# Mutating a nanobody against a DUF1330 domain-containing protein

Target, a DUF1330 domain-containing protein from Pseudomonadota: MHLIEILLPLRDADGEAFPAEYYDDLAQHLTDKFGGVTSFLRAPAEGRWHGGGATQREDIAVMEVMARSFDREWWAALKNELTAKFRQEELIVRCQMVELL

Starting nanobody: QVQLQESGGGLVQAGGSLRLSCAASGRTSDIDAMGWFRQAPGKEREFVTAISVITGITNYADSVKGRFTISRDNAKNTAYLQMNSLKPEDTAVYYCAGSDGLKTDDEKDYDYWGQGTQVTVSS

The two are predicted to dock like this:
């Protein structure tokens, strides 16, 4: 099984939230295509160091898809479309092999 | 399997407007993009426009930019082509196409095709 993670920003460079339908439409399509998607908010990593205060926080949405196969070209094309839609330089889409027990 | 059904073709005066519809049925989850192509008599079929079913991102041939708008109703699995400022050179059979991929500007990228609808623009 492949675990694919899509890391999506919640806000643009000006601090404005993206429309909720960006996330809902994507999740619905991934559900229809792969049979399910898990979405969750991930708090940014908090930097801890002896002399400092809190680092900037940047919440993200993470969508996880489990798939029996991994079509690299399809996922790369989706990554490019999402990068444009969310006005990013590059989004993170990552894949790892997992075993289901 | 996917079936595509075009509608909305007809005769229109130059400068006029027309709206085409393409309804998808069957295994529509196999469709990641929908597009429109057109073929005038004696010419090769050419790309007009496409929309990503996933993201809504659109692409247009240069000859139709600013005049044509593609949109989609996700609930109805239907793509629409609004054609404004029509010209006699827009006269063609318009084909709806569907792809199980996200590459959209070459007819070889499309797996499913409608039967076509005639658009005739008179001067």
């Amino acid at each position: 099984m492949h675990l694919i993670e899509i890391l999506l920003p919640l806000r643009d460079a000006d601090g404005e939230a993206f429309p909720a339908e960006y996330y809902d439409d994507l999740a619905q399509h991934l559900t229809d295509k792969f049979g399910g998607v898990t979405s969750f908010l991930r708090a940014p990593a908090e930097g801890r160091w002896h002399g400092g205060g809190a680092t900037q926080r940047e919440d993200i949405a993470v969508m996880e898809v489990m798939a029996r196969s991994f079509d690299r070209e399809w996922w790369a094309a989706l990554k490019n479309e999402l990068t444009a839609k969310f006005r990013q330089e590059e989004l993170i889409v990552r894949c790892q092999m997992v075993e289901l027990l | 399997q996917v079936q595509l059904q075009e509608s909305g073709g007809g005769l229109v005066q130059a400068g006029g407007s027309l709206r085409l519809s393409c309804a998808a049925s069957g295994r529509t989850s196999d469709i990641d993009a929908m597009g429109w192509f057109r073929q005038a008599p004696g010419k090769e079929r050419e790309f007009v426009t496409a929309i990503s079913v996933i993201t809504g991102i659109t692409n247009y041939a240069d000859s139709v930019k600013g005049r044509f708008t593609i949109s989609r109703d996700n609930a109805k699995n239907t793509a629409y082509l609004q054609m404004n400022s029509l010209k006699p050179e827009d006269t063609a059979v318009y084909y709806c196409a569907g792809s199980d991929g996200l590459k959209t500007d070459d007819e070889k990228d499309y797996d499913y095709w409608g039967q076509g609808t005639q658009v005739t623009v008179s001067s």

The site is a helical surface of the target. It mixes hydrophobic residues (Leu26, Leu30, Trp74, Ala77, Leu78, Leu82, Ala84) with polar and charged ones (Asp25, His29, Asp32, Lys33, Glu73, Glu81, Lys85). All structures here are computer models, and every effect on binding is a prediction from those models, not a measurement.

Numbering runs sequentially along each chain, without an antibody scheme. Mutations are always in the nanobody, and each variant is compared with the parent, meaning the best design so far.

## 1. S52G and I54P

Both positions are in CDR2. Ser52 hydrogen-bonds to the target's Glu81, and Ile54 packs against its His29, Trp74 and Leu78.

The pair is predicted to diminish binding. Gly52 has no hydroxyl to offer Glu81, and Pro54 keeps His29 and Leu78 but loses Trp74. Either loss could be responsible, as could the altered backbone preferences that glycine and proline bring. The starting design remains the parent.

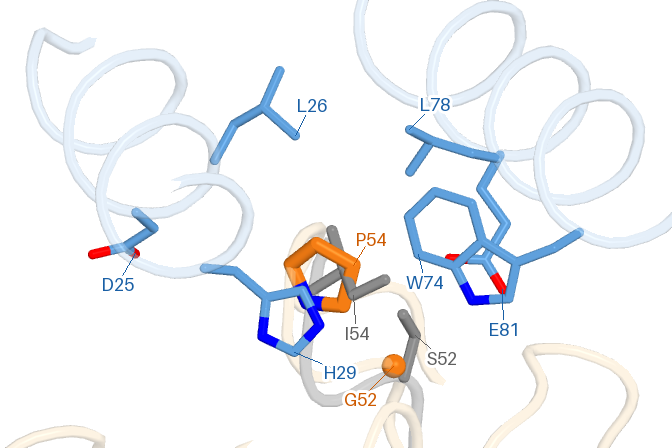
S52G and I54P near the target's His29, Trp74, Leu78 and Glu81, with old side chains in gray, new ones in orange and target residues in blue. The close-ups each come from a single predicted structure, whose polar contacts are dashed; a bond that most other predictions lack is treated as absent in the text.

## 2. S29N and T55N

Ser29 in CDR1 rests against the target's Asp32. Thr55 in CDR2 hydrogen-bonds to the target's Glu81, packs on Glu81 and Leu82, and makes a backbone hydrogen bond with Lys85.

Predicted binding is greatly diminished, and the variant is dropped. It has no reliable docked position from which to read contacts. Asparagine lacks threonine's combination of hydroxyl and methyl, which may matter between an acid and a leucine, but S29N could also contribute.

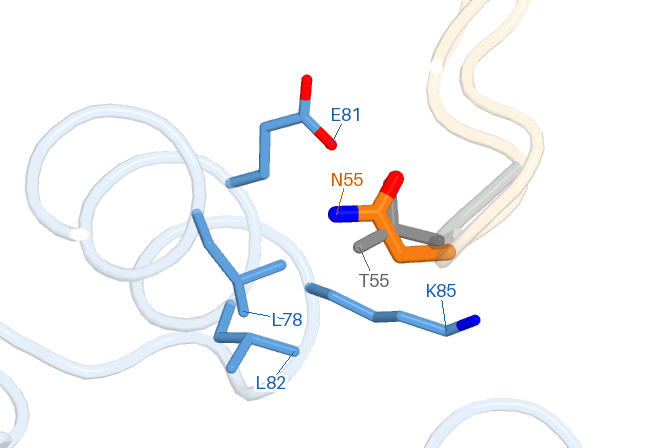
T55N laid onto the parent's pose, beside the target's Leu78, Glu81, Leu82 and Lys85.

## 3. G101R

Gly101 in CDR3 only grazes the target's Trp74.

The mutation is predicted to leave binding about the same, so the parent stays. Arg101 forms a salt bridge with the target's Glu73, and the nanobody's Asp100 gains a backbone hydrogen bond with Trp74. Surface salt bridges often yield little because both charges must shed water, which may apply here.

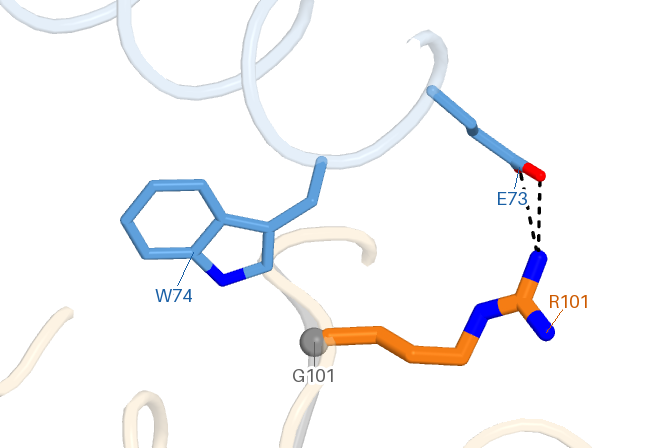
G101R with the target's Glu73 and Trp74.

## 4. V53L

Val53 in CDR2 makes only glancing contact with the target's His29.

Leucine is predicted to boost binding, and this variant becomes the parent. The contacts do not explain why. Leu53 still just brushes His29, and the nanobody's framework Arg72 now lies near the target's Lys85, a normally unfavorable pairing of like charges.

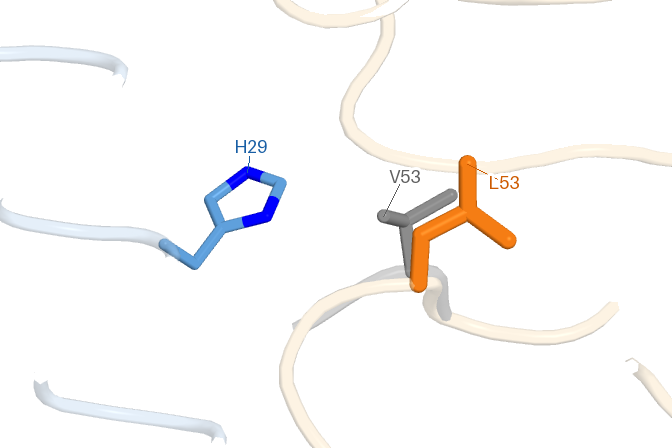
V53L beside the target's His29.

## 5. L102Y

Leu102 in CDR3 packs against the target's Ala77, Leu78 and Glu81.

With tyrosine here, the prediction is for sharply diminished binding, and leucine stays. The complex cannot be modelled with confidence. A rigid ring with a polar tip may simply not fit where the smaller aliphatic side chain meets the helix.

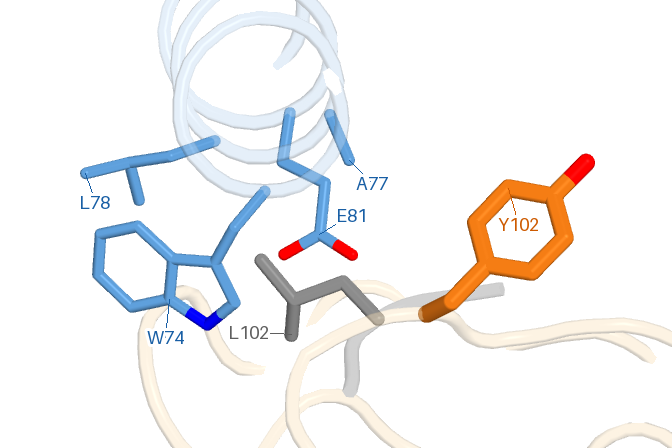
L102Y with the target's Trp74, Ala77, Leu78 and Glu81.

## 6. T55N and I57W

Thr55 engages the target's Glu81, Leu82 and Lys85, while Ile57, also in CDR2, lies against Glu81 and Lys85.

Together the mutations are predicted to diminish binding severely, and neither is kept. Again there is no trustworthy pose. Both variants containing T55N fare this way, which casts suspicion on it, although it is never tested alone and the bulky tryptophan could be disruptive too.

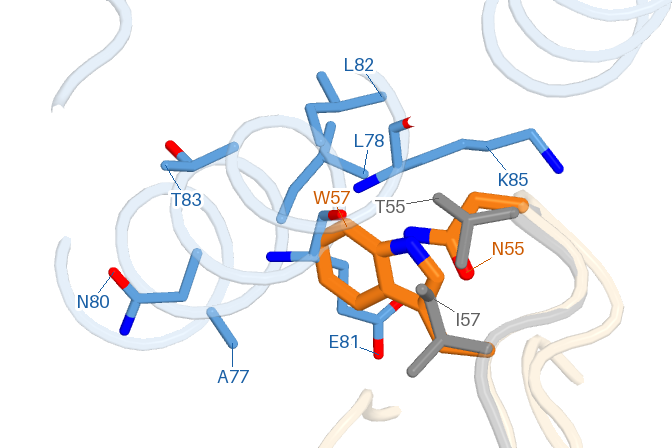
T55N and I57W laid onto the parent's pose, near the target's Leu78, Glu81, Leu82 and Lys85.

## 7. D32N and D100A

The nanobody's Asp32, in CDR1, hydrogen-bonds to the target's His29 and Trp74, packs on Trp74 and forms a salt bridge with Lys33. Asp100 in CDR3 sits at the fringe of Lys33 and Trp74.

Removing both acids is predicted to diminish binding greatly, so the parent is unchanged. No dependable binding mode emerges. Asparagine can still hydrogen-bond but cannot balance the charge on Lys33. That makes D32N the likelier cause, though its effect cannot be separated from that of D100A.

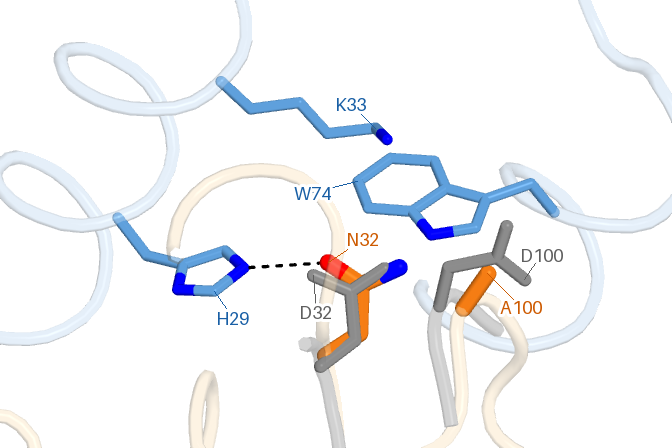
D32N and D100A with the target's His29, Lys33 and Trp74.

## 8. I57Q

Ile57 leans on the target's Glu81 and Lys85.

Predicted binding hardly moves, and isoleucine is retained. Gln57 keeps the packing on Glu81 and gives up Lys85. This suggests that the position does not strictly need a hydrophobic residue, which makes sense next to two charged side chains.

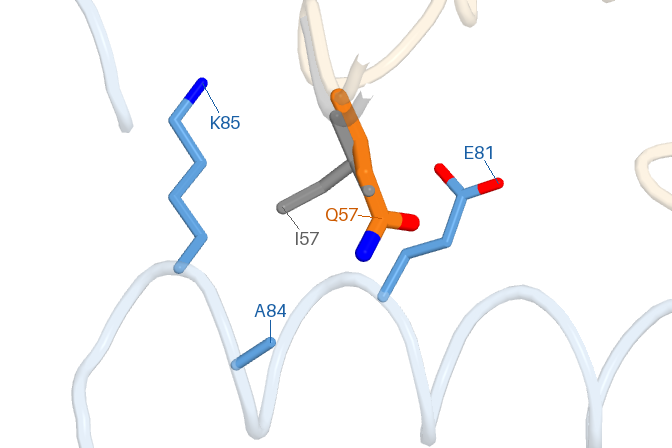
I57Q beside the target's Glu81, Ala84 and Lys85.

## 9. L102M

The parent's Leu102 sits on the target's Ala77, Leu78 and Glu81.

Methionine is predicted to diminish binding and is not carried forward. Yet Met102 keeps those contacts and adds Trp74, and the nanobody's Arg72 is no longer close to the target's Lys85. The contacts alone would suggest a gain. Perhaps the flexible, unbranched chain costs more to immobilize or fits less snugly than leucine.

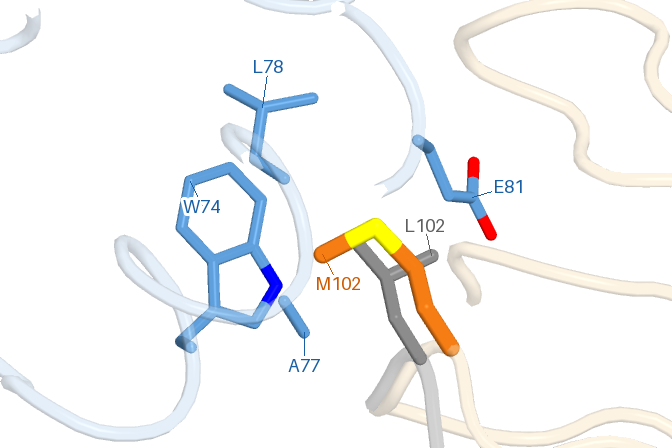
L102M with the target's Trp74, Ala77, Leu78 and Glu81.

## 10. I54L

Ile54 contacts the target's His29, Trp74 and Leu78.

Switching to its isomer is predicted to boost binding, giving a new parent with both V53L and I54L. Leu54 holds the same partners and also reaches the target's Leu26. Leucine branches farther from the backbone, which probably puts its methyl groups deeper into this hydrophobic patch. The like-charge approach of the nanobody's Arg72 to Lys85 also disappears, but variant 9 shows that this does not guarantee a gain.

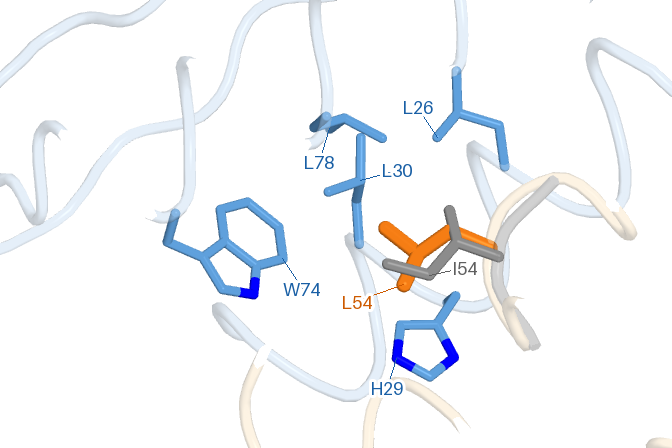
I54L among the target's Leu26, His29, Leu30, Trp74 and Leu78.

## 11. G101R

In the current parent, Gly101 still has only marginal contact with the target's Trp74.

Arginine again leaves predicted binding essentially unchanged and is not adopted. The salt bridge to the target's Glu73 returns, and the nanobody's Leu53 now packs on His29. In two backgrounds, then, this ion pair brings no clear net benefit.

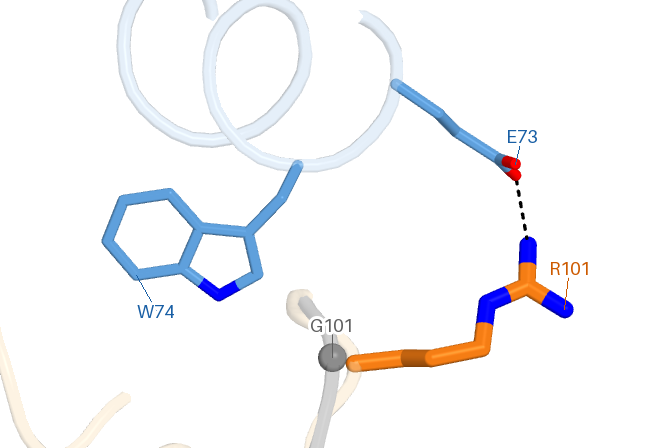
G101R near the target's Glu73 and Trp74.

## 12. S29Q and I31V

Within CDR1, Ser29 packs on the target's Asp32 and Ile31 skims its His29.

No real change in binding is predicted, so the parent stands. Gln29 and Val31 make the same contacts as their predecessors, while the nanobody's Thr55 loses its packing on the target's Glu81. These peripheral side chains appear to allow some variation.

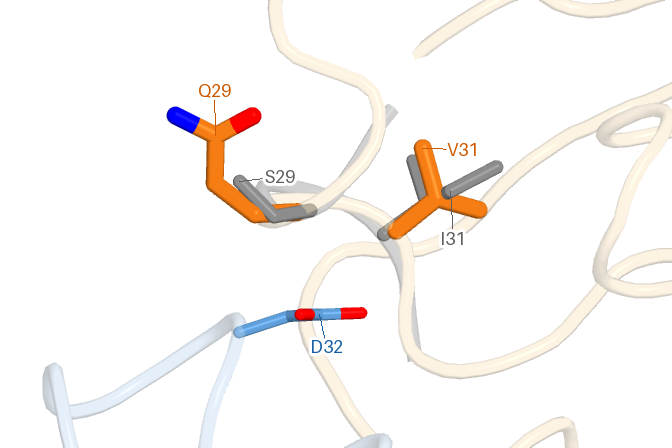
S29Q and I31V with the target's Asp32.

## 13. G101R and K103G

Gly101 lightly touches the target's Trp74. Lys103, also in CDR3, forms a salt bridge with the target's Glu73 in the starting design but has no consistent partner in this parent.

The combination is predicted to boost binding, and both mutations enter the new parent. The new residues do little directly: Arg101 only grazes Glu73, and Gly103 only grazes Glu81. The gains are elsewhere on the nanobody. Ile31 makes a backbone hydrogen bond with the target's His29, Leu53 packs on His29, and Leu54 extends to the target's Leu30.

Since G101R alone is neutral, K103G seems to matter, either by itself or together with the arginine. A flexible glycine may let CDR3 relax so that the other loops seat more closely.

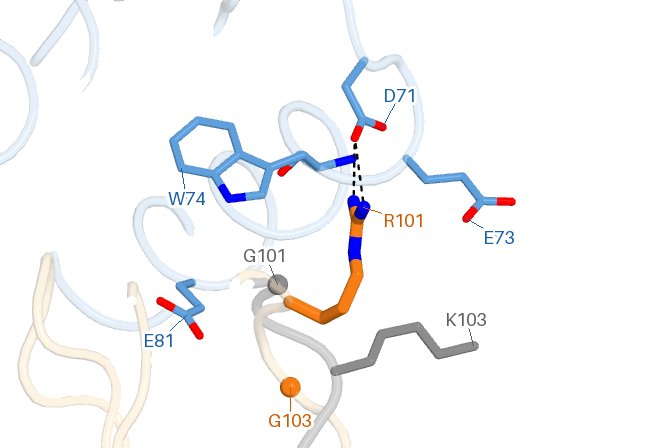
G101R and K103G with the target's Asp71, Glu73, Trp74 and Glu81.

## 14. L54V and L102I

Leu54 now packs against the target's Leu26, His29, Leu30, Trp74 and Leu78. Leu102 covers its Trp74, Ala77, Leu78 and Glu81.

These two β-branched replacements are predicted to diminish binding, and both leucines stay. Val54 retains only His29 and Leu78, and Ile102 loses Trp74. The nanobody's Ile31 and Leu53 lose their hydrogen bond and packing with His29, and its Arg72 loses a salt bridge that the parent makes with the target's Asp25. A new backbone hydrogen bond from Gly103 to Glu81 evidently does not compensate. Reduced hydrophobic reach is a plausible cause, though each mutation's share is unknown.

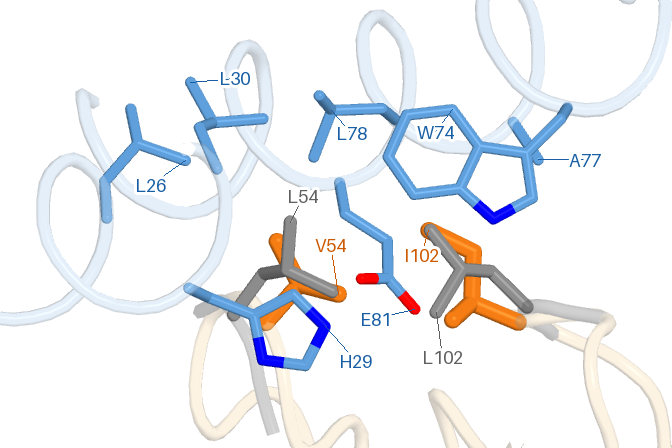
L54V and L102I with the target's Leu26, His29, Leu30, Trp74, Ala77, Leu78 and Glu81.

## 15. L102V

Leu102 spans the target's Trp74, Ala77, Leu78 and Glu81.

Valine is predicted to diminish binding by a large margin, leaving the parent in place. Val102 still meets Ala77 and Glu81 but misses Trp74 and Leu78, so it is probably too short. With the tyrosine and methionine results, this points to a need for leucine's particular shape as well as its hydrophobicity.

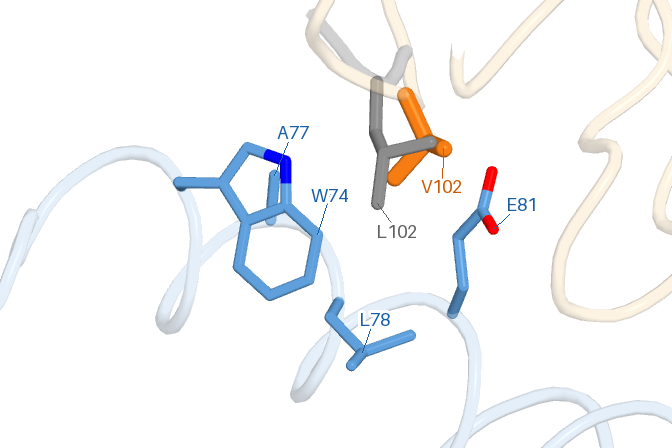
L102V with the target's Trp74, Ala77, Leu78 and Glu81.

## 16. L53F

In this parent, Leu53 packs against the target's His29.

Binding is predicted to diminish with phenylalanine, so leucine is kept. Phe53 makes only slight contact with His29, despite the possibility of ring stacking. Leucine outranks both a smaller and a larger residue here, suggesting that intermediate size fits best.

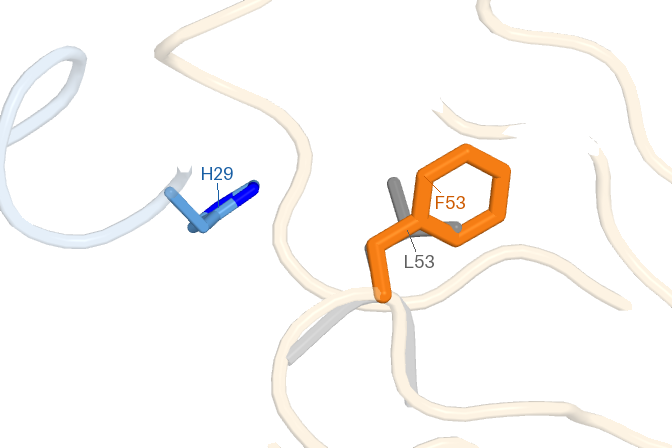
L53F beside the target's His29.

## What this target wants from a binder

The best design is variant 13, carrying V53L, I54L, G101R and K103G. It has a confidently modelled interface and is predicted to bind far better than the starting nanobody.

Final sequence: QVQLQESGGGLVQAGGSLRLSCAASGRTSDIDAMGWFRQAPGKEREFVTAISLLTGITNYADSVKGRFTISRDNAKNTAYLQMNSLKPEDTAVYYCAGSDRLGTDDEKDYDYWGQGTQVTVSS

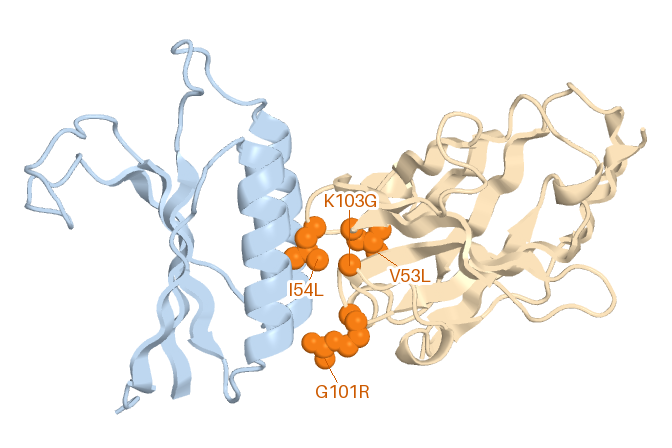
The whole final complex, with the target in pale blue, the nanobody in pale orange and side chains that differ from the start as orange spheres.

The predictions favor a hydrophobic center built from leucines. The nanobody's Leu54 reaches the target's Leu26, His29, Leu30, Trp74 and Leu78, its Leu102 covers Trp74, Ala77, Leu78 and Glu81, and its Leu53 rests on His29.

Around that center, they favor keeping the polar partners. These are an acid at nanobody position 32 for the target's His29, Lys33 and Trp74, and small hydroxyl side chains at 52 and 55 for its Glu81, although that evidence comes from double mutants. The nanobody's Arg72 also pairs with the target's Asp25. In CDR3, Arg101 with Gly103 is favored as a pair, while positions 29, 31 and 57 accept some substitution.

The changes to avoid, by these predictions, are aromatic rings at 53 or 102, methionine or valine at 102, and probably shorter side chains at 54 or asparagine at 32 or 55. Adding a salt bridge to the target's Glu73 brings no predicted gain by itself.